Interviewer: The target is a YbjN domain-containing protein from a Planctomycetota bacterium: MDIDTLINDLAREREWNLLYLRDEDSYRITMRTPGDRFQDVYVSFRQDDEGSWVASIWSVVSDADDFDFSDPRELLRFNWRNIYGSLALRGEQVVLLQNQFAEEANWNEVGRAIHSIGLNADSMEKGIYGDRDEN

The starting nanobody, numbered sequentially along its chain: QVQLVESGGGLVQAGGSLRLSCGASGTISINSIMGWYRQASGKQRELVASILDNVLRHYADSVKGRFTISRDNAKNTVYLQMNSLKPEDTAVYYCKANIFDGPNHEEYWGQGTQVTVSS

Structure prediction before any mutation:
Amino acid sequence: MDIDTLINDLAREREWNLLYLRDEDSYRITMRTPGDRFQDVYVSFRQDDEGSWVASIWSVVSDADDFDFSDPRELLRFNWRNIYGSLALRGEQVVLLQNQFAEEANWNEVGRAIHSIGLNADSMEKGIYGDRDEN
Amino acid sequence: QVQLVESGGGLVQAGGSLRLSCGASGTISINSIMGWYRQASGKQRELVASILDNVLRHYADSVKGRFTISRDNAKNTVYLQMNSLKPEDTAVYYCKANIFDGPNHEEYWGQGTQVTVSS
């Protein structure tokens, strides 16, 4: 599977800006979102122990300092209810994260996941910080 | 359809406290963001505080340490505890709900409640 070709084709088809981040071994996708806003979505690929490719898809929602970690059960309940990804901590940032298998046979579903994560992270960010687009 | 109704506004002396409540009628998505905005006479509406479920809170710099947002999902109600009130906090306070379901995003506003802080 030629991931580089597939993700470049996907970005072209959907009119997303695509950048490879060498230091992180990941792709940054910038998509337009409702309200003349933009959202960055990051994608990295790794193989599991059976040789299957897994895409990690994530987008920033907030600074970790804005999060209430005093009741982790509420975080777990939120993740159970949320359809599009789960909240996770990445360094000093809270991200919306989804991991899934990535194959040529399901590549359209990978594209749908990237789009959904971007739209939902943007909506969460917009709601929390108002109309400021920081990610 | 969601309808938001604010309560708890009024007249208070500087240094005092008020607690605003915003009750929601109808179905509020469990992944909704609730917030408080305010608009002083002659100024634009500004974000005061917001809360995603009970896991993420954000405050405007001007109210950090003085205001606390909280949410009771069982009662479909969001609260704003306002302490150490100052005359510059005088404004109409509006409750807002942001409800999203994948690509769909709906916003609802309350009609507002007046807060007046006398010096």

Designer: Every structure and outcome here comes from computational prediction, with nothing measured in an assay.

Interviewer: Give me a call on I33L/S50G: keep, cut, or indifferent?

Designer: Cut; predicted binding worsens sharply. The binder's Ile33, in CDR1, rests against target helix residues Met124, Gly127 and Ile128, while its Ser50, in CDR2, hydrogen-bonds to the Ile128 backbone. The variant has no reliable placement. Glycine removes the hydroxyl and leucine branches differently, so either could be responsible.

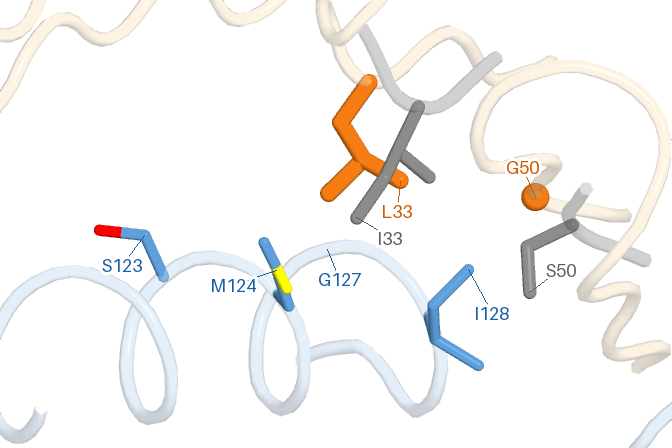
I33L/S50G near target Met124, Gly127 and Ile128, with old side chains gray, new ones orange and target residues blue. In every panel, a dashed line is a polar contact in that particular model; the description keeps to bonds found in a majority of the models.

Interviewer: Following L56I/D101M, how does the binder compare with the current lead, our starting design?

Designer: It is predicted to bind far worse, with no dependable binding mode. Leu56 in CDR2 nestles against the target's Ser62, Asp66, Phe67 and Ile128, whereas Asp101 in CDR3 only grazes target Ile83 and Tyr84. Isoleucine's branch near the backbone may fit poorly, though the methionine could also matter.

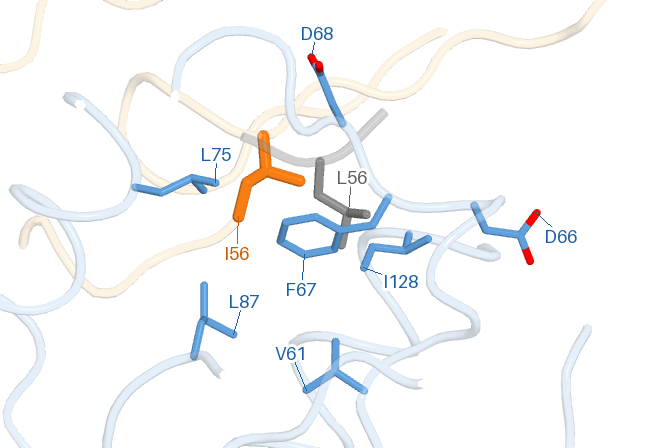
L56I among target Asp66, Phe67, Leu75 and Ile128.

Interviewer: Describe the predicted binding consequence of F100E/E107Y.

Designer: Decline, and a steep one. In CDR3, Phe100 lies against target Ser123 and Met124, and Glu107 forms a salt bridge with target Lys126. The variant cannot be placed with confidence. Putting a charge beside methionine and removing the lysine's partner could both be costly.

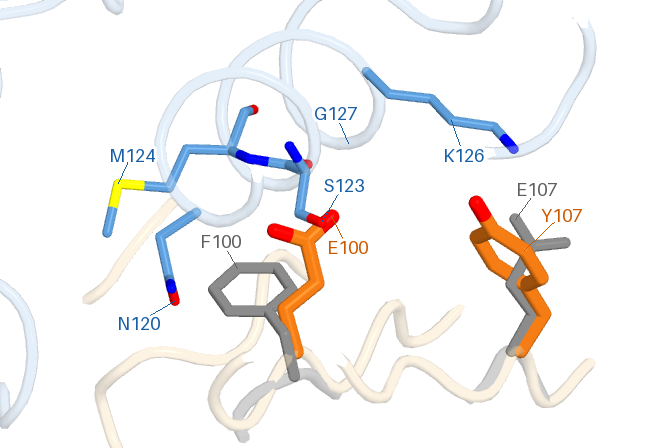
F100E/E107Y overlaid on the earlier pose, near target Ser123, Met124 and Lys126.

Interviewer: If L52H/P103F were made, would binding suffer?

Designer: Yes, predicted binding would suffer badly, and the pose becomes uncertain. Leu52 in CDR2 touches the target's hydrophobic Phe78 and Ile128, which may not welcome a polar histidine. Pro103 in CDR3 merely brushes target Leu119, but replacing it could alter the loop's shape.

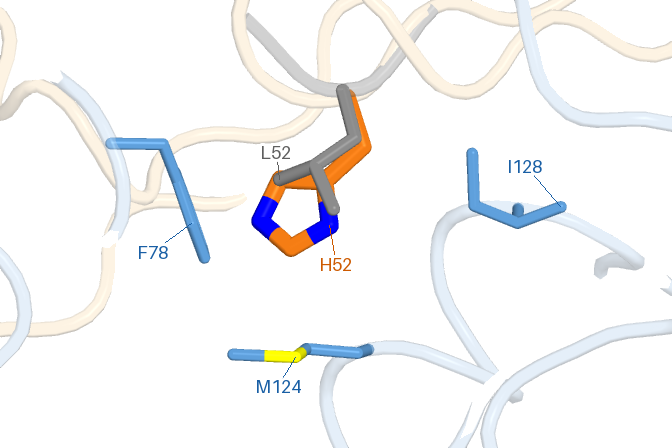
L52H overlaid on the earlier pose, beside target Phe78, Met124 and Ile128.

Interviewer: Does L56M/F100Y make this binder stickier?

Designer: No, about equally sticky in the prediction, so neither swap is kept. Met56 holds on to target Phe67 and Ile128 but loses Ser62 and Asp66. Tyr100 retains its contact with target Ser123 and Met124 and adds hydrogen bonds to their backbone. The binder's His105 also gains a hydrogen bond to Ser123, while its Glu107 comes near the like-charged target Asp131. Gains and losses may cancel.

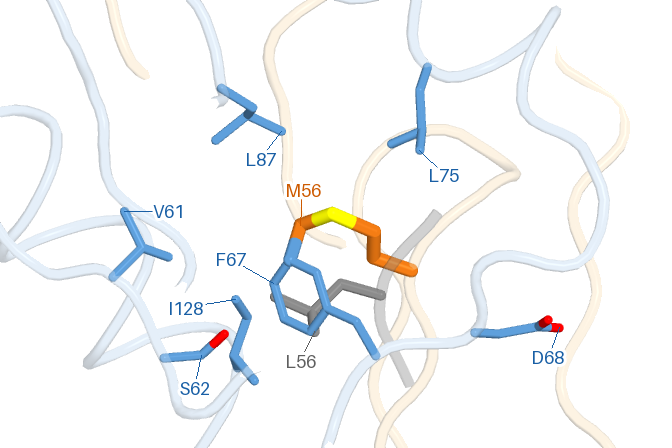
L56M near target Ser62, Phe67 and Ile128.

Interviewer: What's your call on I51V/D53E?

Designer: Indifferent; predicted binding is flat, and the starting design stays. Both swaps are in CDR2. Position 51 hardly reaches target Ile128 with either side chain. Glu53 preserves the aspartate's salt bridge to target Arg81 and its contact with Phe78, and no longer sits close to the negatively charged Glu74. Either acid seems to serve here.

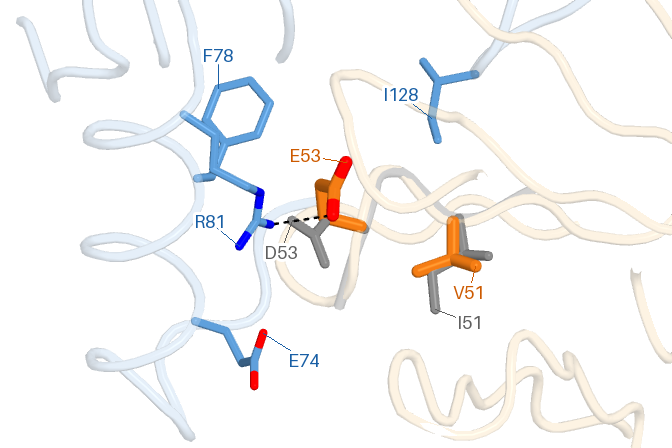
I51V/D53E with target Glu74, Phe78, Arg81 and Ile128.

Interviewer: How does L52A/D101G compare with the current lead?

Designer: Its predicted binding is much worse, and no trustworthy pose emerges. Alanine removes most of the side chain that meets target Phe78 and Ile128, possibly leaving a gap. Glycine at the binder's peripheral position 101 may also loosen CDR3.

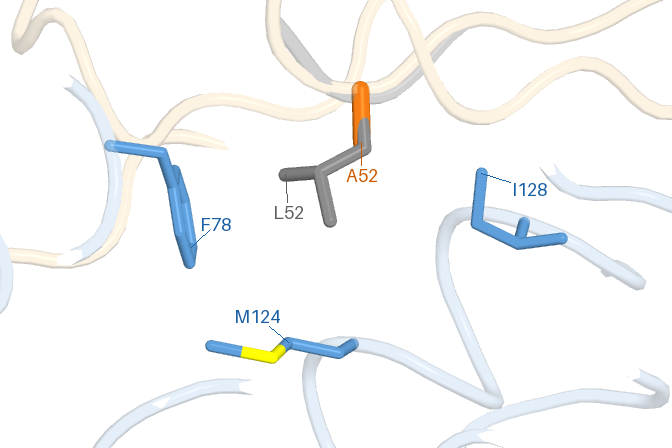
L52A overlaid on the earlier pose, near target Phe78, Met124 and Ile128.

Interviewer: A verdict on the predicted effect of I30V/I33V?

Designer: Improvement. This becomes the current lead. Both CDR1 side chains shrink yet keep their target partners: Arg81 for Val30, and Met124, Gly127 and Ile128 for Val33. In CDR3, Asn98 now reaches target Gly127, Phe100 reaches Phe78, and His105 reaches Leu119. The binder's Asn31 loses its hydrogen bond to target Asn82, and Phe100 leaves Ser123. The smaller residues may let the loops settle more snugly, though I can't credit either alone.

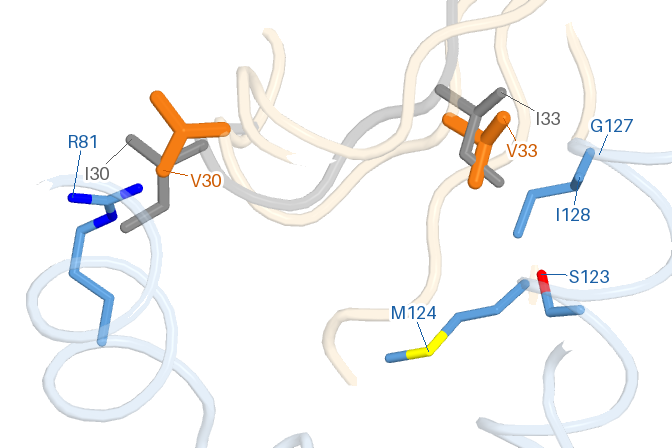
I30V/I33V beside target Arg81, Met124, Gly127 and Ile128.

Interviewer: Would binding suffer with L52T/P103V?

Designer: Yes, heavily, by the prediction; the binder has no convincing position on the target. In the current lead, Leu52 only skims target Phe78, Leu87 and Met124, and Pro103 only skims Tyr84. Such light contacts don't explain so large a drop, although threonine does bring a hydroxyl into hydrophobic surroundings.

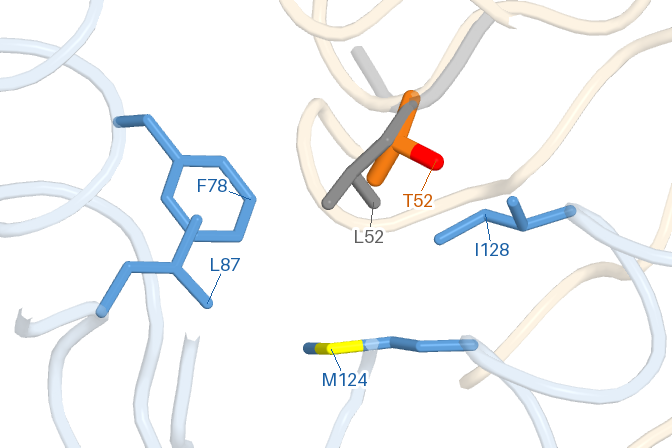
L52T overlaid on the earlier pose, near target Phe78, Leu87 and Met124.

Interviewer: Does V33Y/D53E make it stickier?

Designer: No, it is predicted to be far less sticky, without a reliable pose. Val33 sits against the target helix at Met124, Gly127 and Ile128, where a tyrosine ring probably lacks room. Asp53 pairs with target Arg81, and glutamate preserved that bridge in the earlier background, so I suspect the tyrosine.

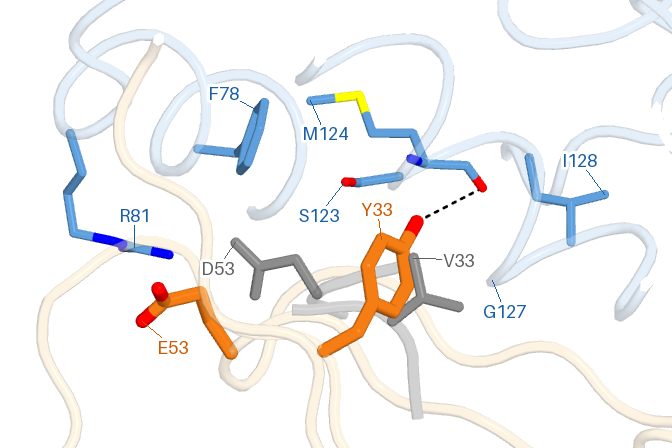
V33Y/D53E with target Phe78, Arg81, Met124, Gly127 and Ile128.

Interviewer: Keep, cut, or indifferent on V33Q/V55F?

Designer: Cut; predicted binding falls a long way, and the placement is unresolved. Glutamine brings a longer, polar side chain to valine's largely hydrophobic spot on the target helix. Val55 in CDR2 leans on target Glu74 and Leu75, where phenylalanine may be too bulky. Either could disrupt the fit.

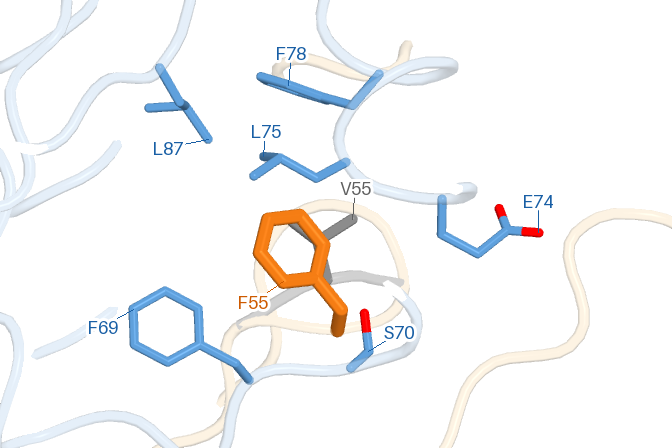
V55F overlaid on the earlier pose, near target Glu74, Leu75 and Phe78.

Interviewer: Following L52V/D53Y, where does the binder stand against the current lead?

Designer: It is expected to bind far worse, with no well-defined pose. Valine shortens the binder's already light reach toward target Phe78, Leu87 and Met124. Tyrosine gives up the charge with which Asp53 bridges to target Arg81, a plausible cause that can't be separated from the valine.

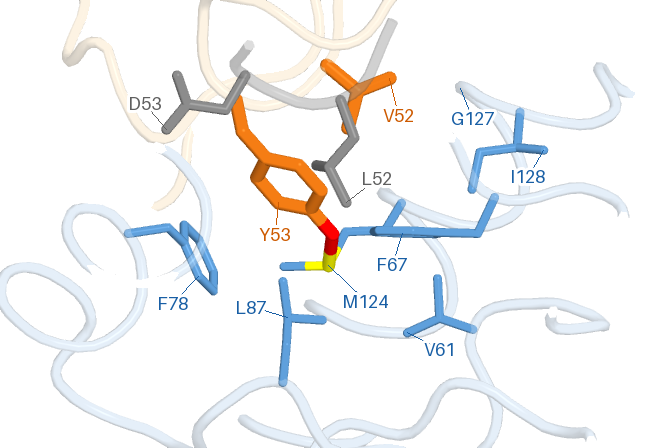
L52V/D53Y near target Phe67, Phe78, Leu87 and Met124.

Interviewer: Sum up the predicted consequence of N31S/H105W.

Designer: Improvement, a large one, making this the current lead. In CDR1, Asn31 has only glancing contact with target Phe78, Arg81 and Asn82, whereas Ser31 hydrogen-bonds to Asn120. In CDR3, His105 touches target Leu119, Asn120 and Ser123. Trp105 leaves Asn120 but spreads across Pro34, Arg37, Leu119, Asp122, Ser123 and Lys126, and hydrogen-bonds to Asp122. Its broad ring and NH group seem suited to this mixed surface.

Meanwhile, the binder's Val30 gains target Phe78 and Asn82, and its Phe100 trades Phe78 and Met124 for Tyr84. Both swaps may contribute.

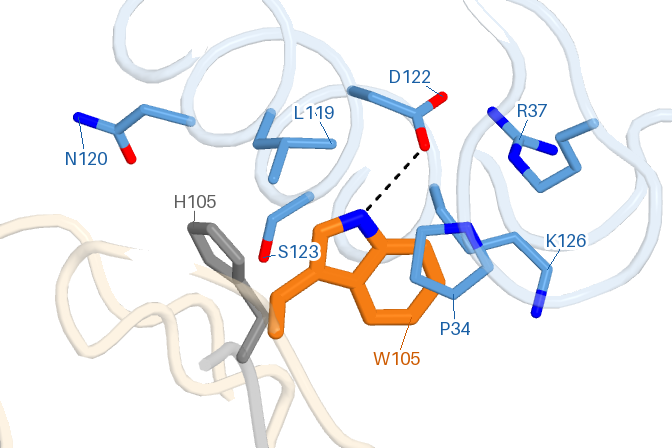
H105W among target Pro34, Arg37, Leu119, Asp122, Ser123 and Lys126.

Interviewer: If H58F/W105H were made, would binding suffer?

Designer: Yes, predicted binding would drop substantially. Phe58 in CDR2 keeps the histidine's contacts with target Ile128 and Tyr129 and adds Asp66. His105, however, retains only target Ser123, to which it hydrogen-bonds. The pose shifts, and the binder's Val30 loses target Phe78, Arg81 and Asn82. Its Asn54 gains a hydrogen bond to target Glu74, and its Phe100 returns to Ser123 and Met124, evidently without compensating. Losing tryptophan is the likelier cause, though it isn't isolated.

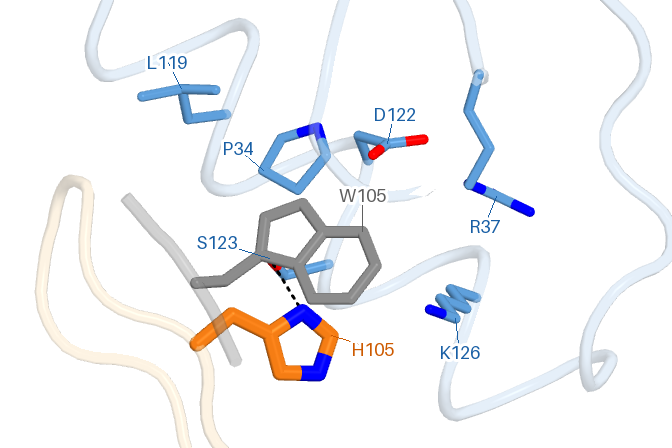
W105H near target Pro34, Arg37, Asp122, Ser123 and Lys126.

Interviewer: Is the binder any stickier with V30W/L52F?

Designer: No, much less sticky as modelled, and its pose is in doubt. In the current lead, Val30 fits against target Phe78, Arg81 and Asn82, and Leu52 against Phe67, Phe78 and Met124. Large aromatic rings could crowd either site.

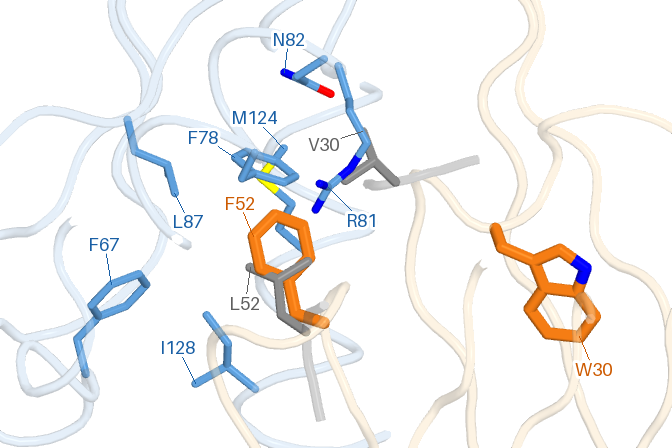
V30W/L52F among target Phe67, Phe78, Arg81, Asn82 and Met124.

Interviewer: Which design comes out best overall?

Designer: The one carrying I30V/N31S/I33V/H105W. It is predicted to bind far better than the start, with a confidently modelled interface: QVQLVESGGGLVQAGGSLRLSCGASGTISVSSVMGWYRQASGKQRELVASILDNVLRHYADSVKGRFTISRDNAKNTVYLQMNSLKPEDTAVYYCKANIFDGPNWEEYWGQGTQVTVSS

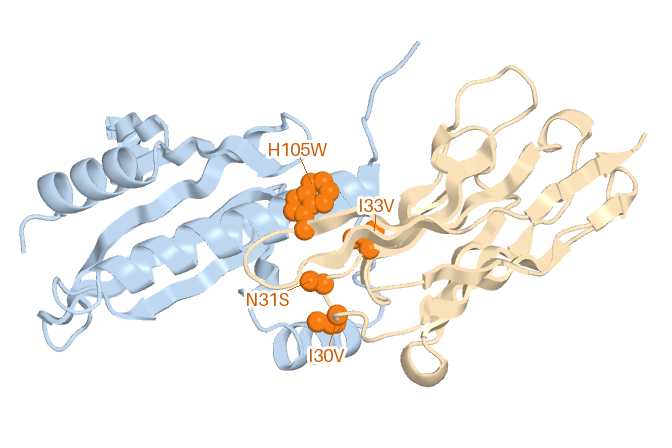
The final complex, with the target pale blue, the binder pale orange and side chains that differ from the start as orange spheres.

Interviewer: What does this target want from a binder?

Designer: The predictions favor compact side chains in CDR1: Val30 against target Phe78, Arg81 and Asn82, Ser31 hydrogen-bonding to Asn120, and Val33 against Met124, Gly127 and Ile128.

In CDR2, they favor aliphatic Leu52, Val55 and Leu56 around the target's hydrophobic Phe67, Leu75, Phe78 and Ile128, with methionine apparently tolerated at 56. The binder's Ser50 hydrogen-bonds to the target's Ile128 backbone, and its His58 and framework Leu47 cover Tyr129. Complementary charges complete the fit: an acid at binder position 53 for target Arg81, Arg57 for target Asp68, and Glu107 for target Lys126.

In CDR3, they favor aromatic bulk, with Phe100 against target Tyr84, Ser116, Leu119 and Asn120, and Trp105 spanning the patch from Pro34 and Arg37 to Asp122 and Lys126.

They disfavor large rings at binder positions 30, 33 and 55, removing the salt bridges, shrinking Trp105, and replacing Leu52, where smaller, larger and polar substitutes all accompany steep predicted losses. Because every swap comes paired with another, these single-position preferences remain inferences.